The target is a putative restriction endonuclease domain-containing protein from Myxococcota, possibly just one domain of it. The site combines a strand, nearby loops and parts of two helices, and the binder is a 125-residue nanobody.

Target sequence: MRKAAVYAAAGIPEYWIVNLHDDVVEVSRAPQREARAYTETRVARRGERLELVALPGTSAAVDDLLPED

Starting nanobody: QVQLVESGGGSVQAGGSLRLSCAASGSTFSIRNMGWFRQAPGKEREGVAALLKAIGLTYYANSVKGRFTVSLDNAKNTVYLQMNSLKPEDTALYYCAALPAVIVLSLDPSVYDYWGQGTQVTVSA

Predicted starting complex, target first:
Amino acid sequence: MRKAAVYAAAGIPEYWIVNLHDDVVEVSRAPQREARAYTETRVARRGERLELVALPGTSAAVDDLLPED
Amino acid sequence: QVQLVESGGGSVQAGGSLRLSCAASGSTFSIRNMGWFRQAPGKEREGVAALLKAIGLTYYANSVKGRFTVSLDNAKNTVYLQMNSLKPEDTALYYCAALPAVIVLSLDPSVYDYWGQGTQVTVSA
């Protein structure tokens, strides 16, 4: 199942994929319902913080989202 | 491969309390989101509460805010739903759900990959 297409069609404002292989968090934002896709994407790495779009002022450290290696 | 088992359902009079448990097993290290959902007869399944595990963030449907509380016991891989001040409209089959590898703040049931069997909560007037 393509999660991006399902989430964008539902209008979900953002989602993050924890990519353990590359040790990063892949961030998708700005859903386009009709296109079933997100128009803003980026990669977040250890040492960065990510804010939640739906809850401004709430953030997570990327280090806390990835397992210790 | 995640298995979820709910427990703690039952019958209670309005104003009463119940505590639901959702025990997770299998590849639980990958779980990033957990949530509680409910479905009353003749209605669509609706989100009740969600938990972003890594940061302990909880999010509630407006209909239960202030009455229901989600908590996590990481050591037991168990999520709880404390339900206080129960009302007859809270009567439903309650489900636990989980979403590994993806972080999303949503009470939309289509977002979640793994589901428990459900536990019945009945609130009499």
């Amino acid at each position: 199942m393509r999660k991006a297409a399902v989430y964008a069609a539902a209008g979900i404002p953002e989602y993050w994929i924890v990519n353990l292989h590359d040790d990063v968090v892949e961030v998708s934002r700005a859903p386009q319902r009709e296109a079933r896709a997100y128009t803003e994407t980026r990669v977040a790495r250890r040492g960065e913080r990510l804010e939640l779009v739906a809850l401004p002022g709430t953030s997570a450290a990327v280090d806390d989202l990835l397992p210790e290696d | 491969q995640v298995q979820l088992v709910e427990s703690g359902g039952g019958s209670v009079q309005a104003g009463g309390s119940l505590r639901l448990s959702c025990a997770a097993s299998g590849s639980t290290f990958s779980i990033r989101n957990m949530g509680w959902f409910r479905q009353a007869p003749g209605k669509e399944r609706e989100g009740v509460a969600a938990l972003l595990k890594a940061i302990g963030l909880t999010y509630y449907a407006n209909s239960v805010k202030g009455r229901f509380t989600v908590s996590l016991d990481n050591a037991k891989n168990t999520v709880y739903l404390q339900m206080n001040s129960l009302k007859p409209e809270d009567t439903a089959l309650y489900y636990c759900a989980a979403l590994p590898a993806v972080i999303v703040l949503s009470l939309d049931p289509s977002v979640y990959d793994y589901w428990g069997q459900g536990t019945q909560v009945t609130v009499s007037a």

Numbering runs sequentially along each chain, not by an antibody scheme. All structures and binding effects here are computed, so however reasonable they look, none is a measurement.

At the start, the nanobody's CDR3 lies along the target strand, with A101 and I103 making backbone hydrogen bonds to target V18 and W16. CDR1 and CDR2 touch the surrounding surface. Each mutant is compared with the parent, meaning the best design so far.

## Mutant 1: positions 57 and 110

Swapping L to T at position 57 (CDR2) and S to A at position 110 (CDR3) is predicted to boost binding. Binder L57 rests against target L55, whereas the smaller threonine only grazes target L55 and T58. Position 110 has no lasting contact either way, and binder V111 loses its backbone hydrogen bond to target Y7. These contacts don't explain the gain, and neither swap can be credited alone. Both go into the new parent.

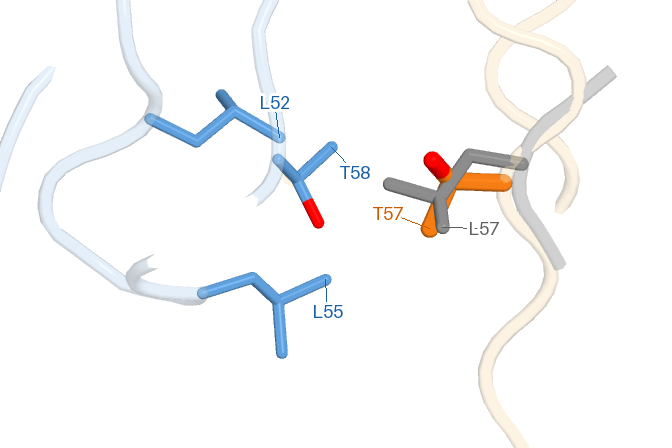
L to T at position 57 near target L52, L55 and T58, with the old side chain gray, the new one orange and target residues blue. Throughout, dashed lines are the polar contacts of just the one model drawn; some don't hold up in repeat predictions, and the text doesn't count them.

## Mutant 2: positions 29 and 106

With F to I at position 29 (CDR1) and S to A at position 106 (CDR3), the mutant ranks lower. The phenylalanine ring lies against target P67, a contact isoleucine doesn't keep, while residue 106 only brushes target I12 in either form. The lost ring contact may be the cost, but the swaps aren't tested separately.

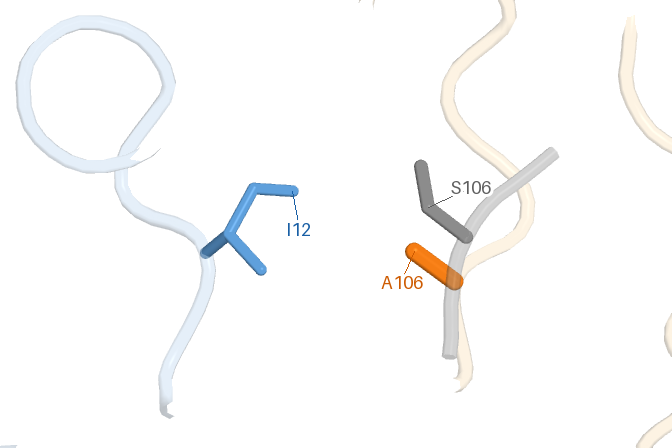
S to A at position 106, beside target I12.

## Mutant 3: position 102

V to Q at position 102 in CDR3 is computed to be strongly unfavorable. Valine nestles against target Y7 and Y15. Glutamine leaves both for target K3, and binder V104 picks up Y7. A long polar side chain is probably a poor replacement for a compact hydrophobic one among these aromatic rings.

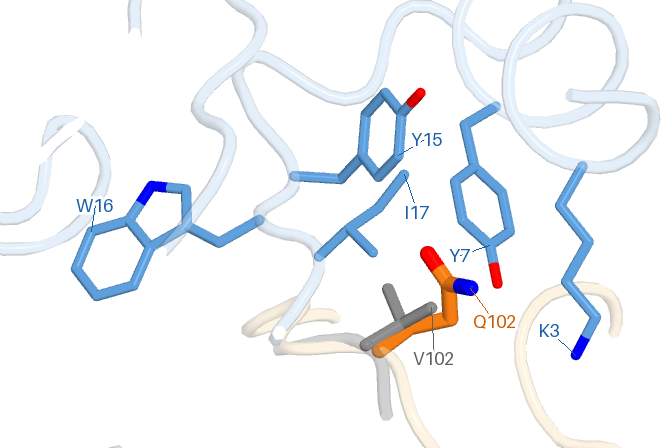
V to Q at position 102, with target K3, Y7, Y15, W16 and I17.

## Mutant 4: positions 57 and 106

Combining T to S at position 57 with S to Y at position 106 ranks far lower. Both original residues touch the target only lightly, T57 at target L55 and T58, and S106 at target I12. The mutant has no reliably modelled binding position, so its contacts can't be read. Crowding by the tyrosine is possible but unproven.

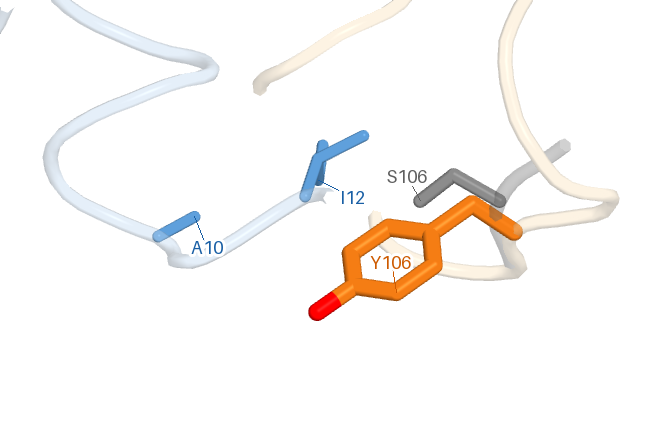
S to Y at position 106, near target A10 and I12.

## Mutant 5: positions 102 and 103

V to D at position 102 plus I to N at position 103, both in CDR3, is predicted to diminish binding sharply. Aspartate leaves target Y7 and Y15 and takes over the backbone hydrogen bond to W16 from residue 103. Asparagine hydrogen-bonds to target E14 and touches W16 and L52, giving up isoleucine's contacts with V18 and L65.

Binder A101 also loses its backbone bond to target V18. The loop appears to slip along the strand once both hydrophobic side chains turn polar, and the new contacts don't compensate.

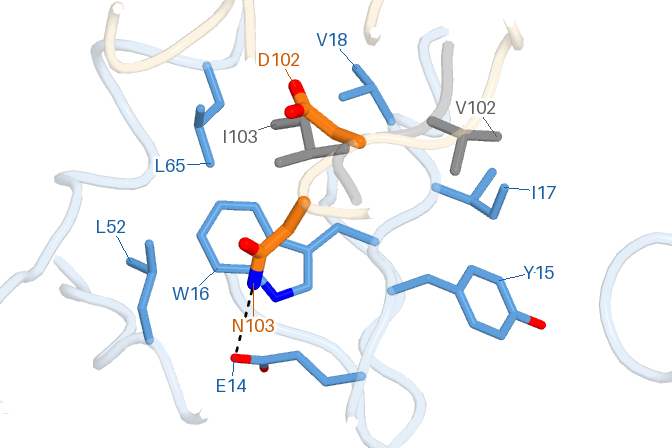
V to D at position 102 and I to N at position 103, with target E14 through V18, L52 and L65.

## Mutant 6: position 105

The swap of L to G at position 105 in CDR3 is computed to be unfavorable. Leucine leans on target L55, and glycine has no side chain to do so. The nanobody shifts, making new contacts through F29 and I55 but losing the A101 backbone bond to target V18 and the V102 contacts with target Y7 and Y15. The leucine likely helps seat the whole loop.

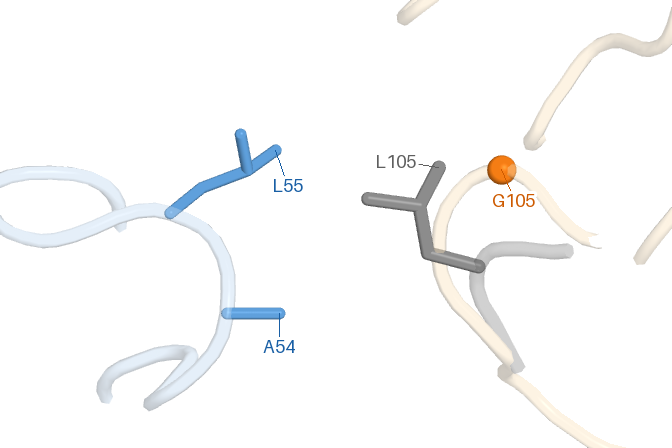
L to G at position 105, near target A54 and L55.

## Mutant 7: position 111

V to T at position 111 in CDR3 ranks lower. Both side chains sit against target Y7, and the mutant even gains a backbone hydrogen bond to it. Since the shapes are so similar, the likely cost is putting a hydroxyl where a methyl suits the ring better.

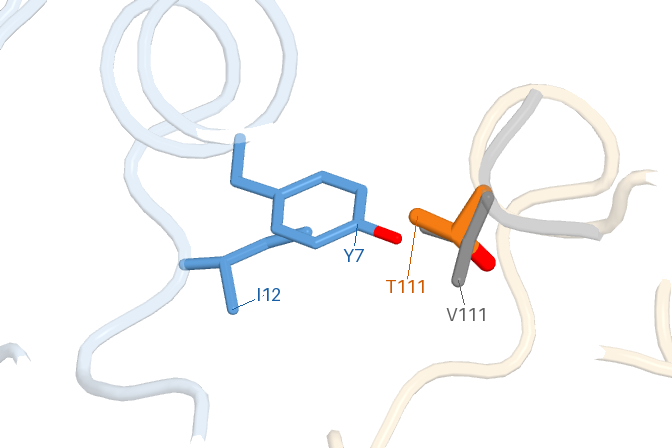
V to T at position 111, with target Y7 and I12.

## Mutant 8: position 103

Changing I to R at position 103 is predicted to diminish binding greatly. Isoleucine fits against target W16, V18 and L65 while its backbone pairs with W16. With arginine, no dependable arrangement of the complex emerges. Presumably this hydrophobic patch can't accommodate a long, charged side chain.

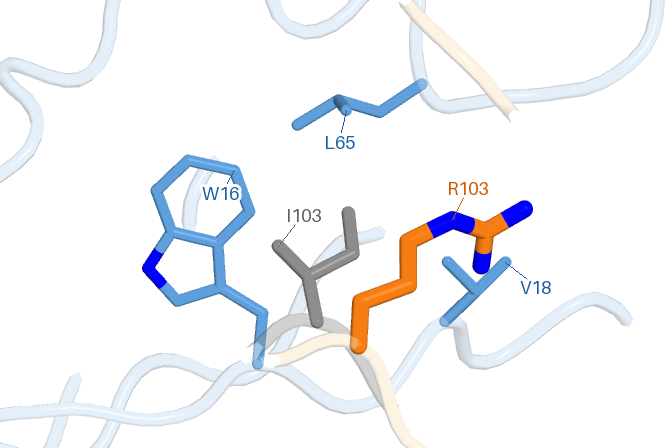
I to R at position 103, with target W16, V18 and L65.

## Mutant 9: position 57

T to D at position 57 comes out unfavorable in the computation. Threonine skims target L55 and T58, whereas aspartate presses against L55. The closer contact may be a liability, since a leucine offers a carboxylate nothing to replace the water it sheds.

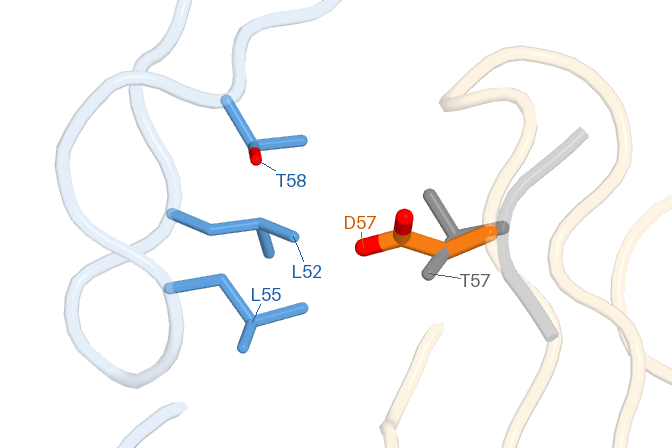
T to D at position 57, near target L52, L55 and T58.

## Mutant 10: position 55

The mutant with I to T at position 55 in CDR2 ranks lower. Isoleucine reaches target W16 and A60, but threonine keeps only A60. A shorter, more polar side chain seems to leave the tryptophan less well covered.

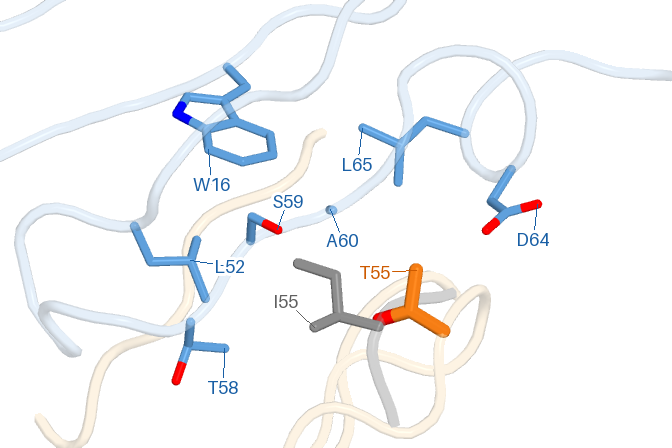
I to T at position 55, with target W16, A60 and surrounding residues.

## Mutant 11: position 111

V to W at position 111 is computed to be very unfavorable. Tryptophan keeps valine's contact with target Y7 and spreads onto V6 and A10 of the same helix. More contact doesn't pay here, perhaps because the large ring fits awkwardly between loop and helix.

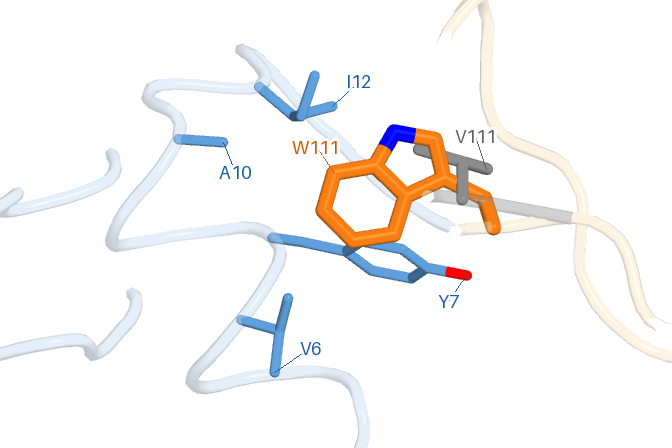
V to W at position 111, with target V6, Y7, A10 and I12.

## Mutant 12: position 101

A to L at position 101 in CDR3 is predicted to boost binding greatly. Alanine offers only its backbone hydrogen bond to target V18. Leucine keeps that bond and lays its side chain across target V18 and L20, while binder I103 gives up its own V18 contact. Covering this hydrophobic surface with the strand pairing intact probably explains the gain. This mutant becomes the parent.

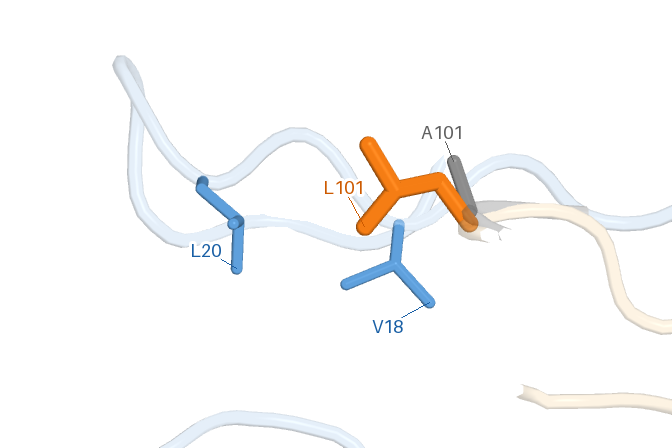
A to L at position 101, with target V18 and L20.

## Mutant 13: positions 29 and 101

F to K at position 29 together with L to A at position 101 ranks lower. Residue 29 holds no persistent contact in this parent or the mutant. Alanine keeps the backbone bond but loses the side-chain contacts with target V18 and L20. Binder I103 returns to V18, and binder V102 lets go of target K3. Given mutant 12, removing the leucine is the likely cause.

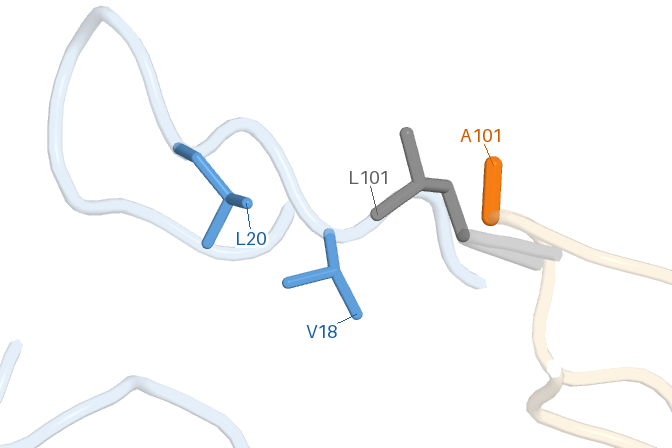
L to A at position 101, with target V18 and L20.

## Mutant 14: position 111

V to I at position 111 is computed to be neutral. Both residues rest on target Y7. Alongside the threonine and tryptophan results, this suggests the spot suits a modest aliphatic side chain. The parent keeps valine.

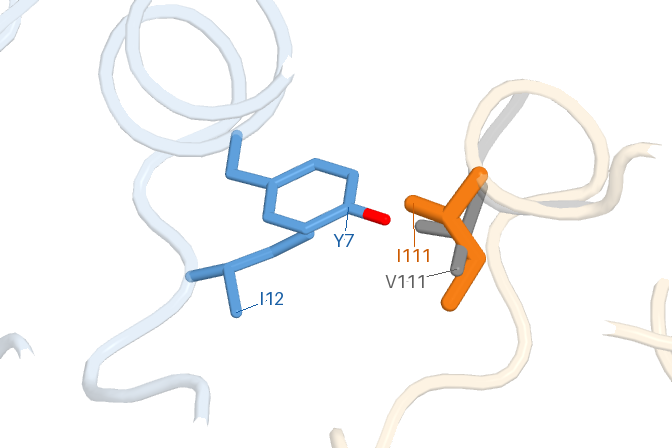
V to I at position 111, with target Y7 and I12.

## Mutant 15: position 108

With D to A at position 108 in CDR3, predicted binding hardly changes. Aspartate makes only glancing contact with target A10, and alanine has no regular partner. The charge seems to contribute little, and the parent stays.

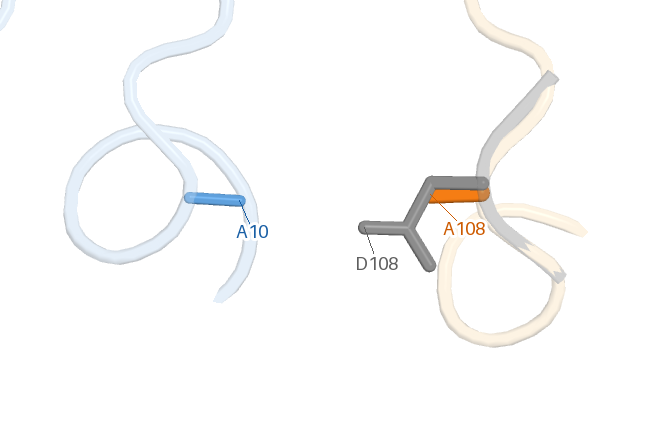
D to A at position 108, near target A10.

## Mutant 16: position 99

L to I at position 99 in CDR3 ranks level with the parent and isn't kept. Either isomer just brushes target K3 and Y7, so moving the branch point probably matters little.

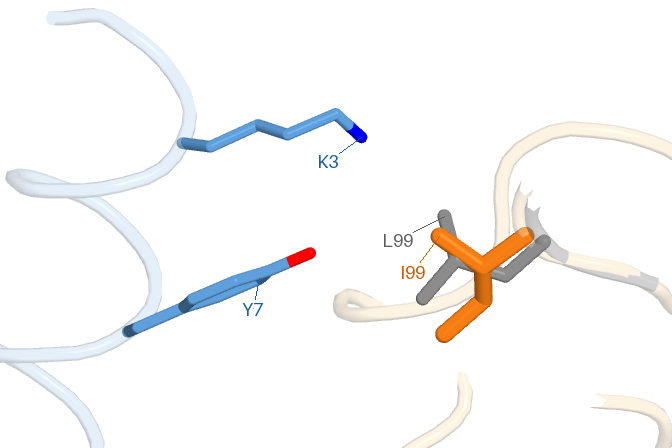
L to I at position 99, near target K3 and Y7.

## Mutant 17: position 55

Swapping I to L at position 55 leaves predicted binding about the same. Leucine keeps target W16 and A60 and adds target L52. Retaining hydrophobic contact with W16, which threonine loses, may be what counts. The parent is unchanged.

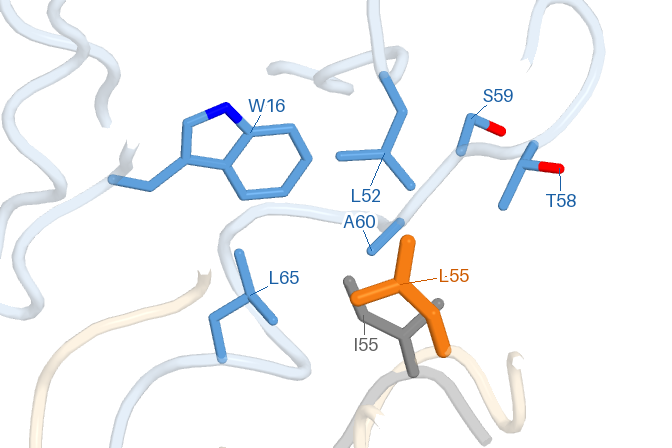
I to L at position 55, with target W16, L52, A60 and neighbors.

## Mutant 18: position 55

I to F at position 55 also ranks about even. The ring keeps target W16 and A60 and extends to L52, T58 and S59, while binder T57 settles against target L55. There is apparently room for bulk but no reward for it, so isoleucine stays.

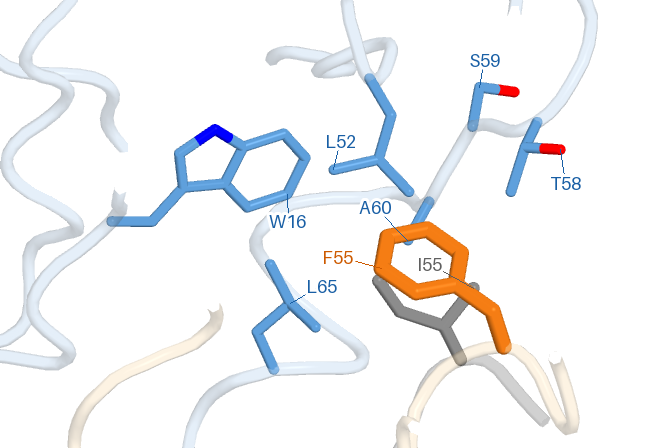
I to F at position 55, with target W16, L52, T58, S59, A60 and L65.

## Mutant 19: position 33

N to T at position 33 in CDR1 is computed to be favorable, and the swap is kept. Neither residue stays in touch with the target, so the contacts offer no explanation. An indirect effect on loop shape is only a guess.

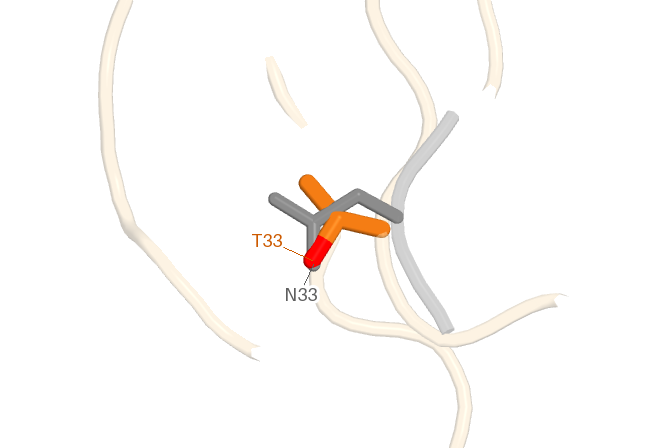
N to T at position 33, with no target residue close enough to be drawn.

## What this target wants

Mutant 19 is the best design overall and ranks far higher than the start, with a confidently predicted interface. It carries N to T at position 33, L to T at position 57, A to L at position 101 and S to A at position 110.

Final nanobody: QVQLVESGGGSVQAGGSLRLSCAASGSTFSIRTMGWFRQAPGKEREGVAALLKAIGTTYYANSVKGRFTVSLDNAKNTVYLQMNSLKPEDTALYYCAALPLVIVLSLDPAVYDYWGQGTQVTVSA

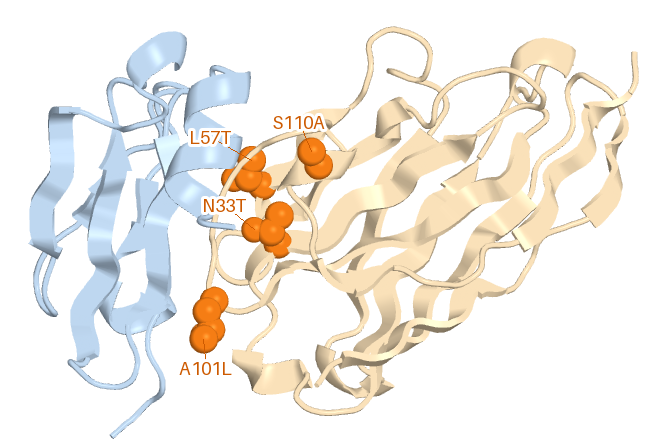
The final complex, with the target pale blue, the binder pale orange and side chains that differ from the start as orange spheres.

The predictions favor a hydrophobic CDR3 paired with the target strand through backbone hydrogen bonds from binder positions 101 and 103. Leucine at 101 covers target V18 and L20, and isoleucine at 103 meets W16 and L65. Valine at 102 sits against target K3, Y7 and I17 in the final model, and leucine at 105 rests on target L55.

Around that core, they favor valine or isoleucine at binder position 111 for target Y7, and isoleucine, leucine or phenylalanine at 55 for target W16 and A60. Threonine is preferred to aspartate at 57 and to asparagine at 33. Binder R32 hydrogen-bonds to the backbone of target L65, V104 contacts target Y15, and D113 forms a salt bridge with target K3, though no swap tests these positions.

The predictions argue against polar or charged side chains at binder positions 102 and 103, glycine at 105, threonine at 55 or 111, and tryptophan at 111. They reward well-fitted hydrophobic coverage along the strand, while extra contacts at the edges bring no reliable benefit.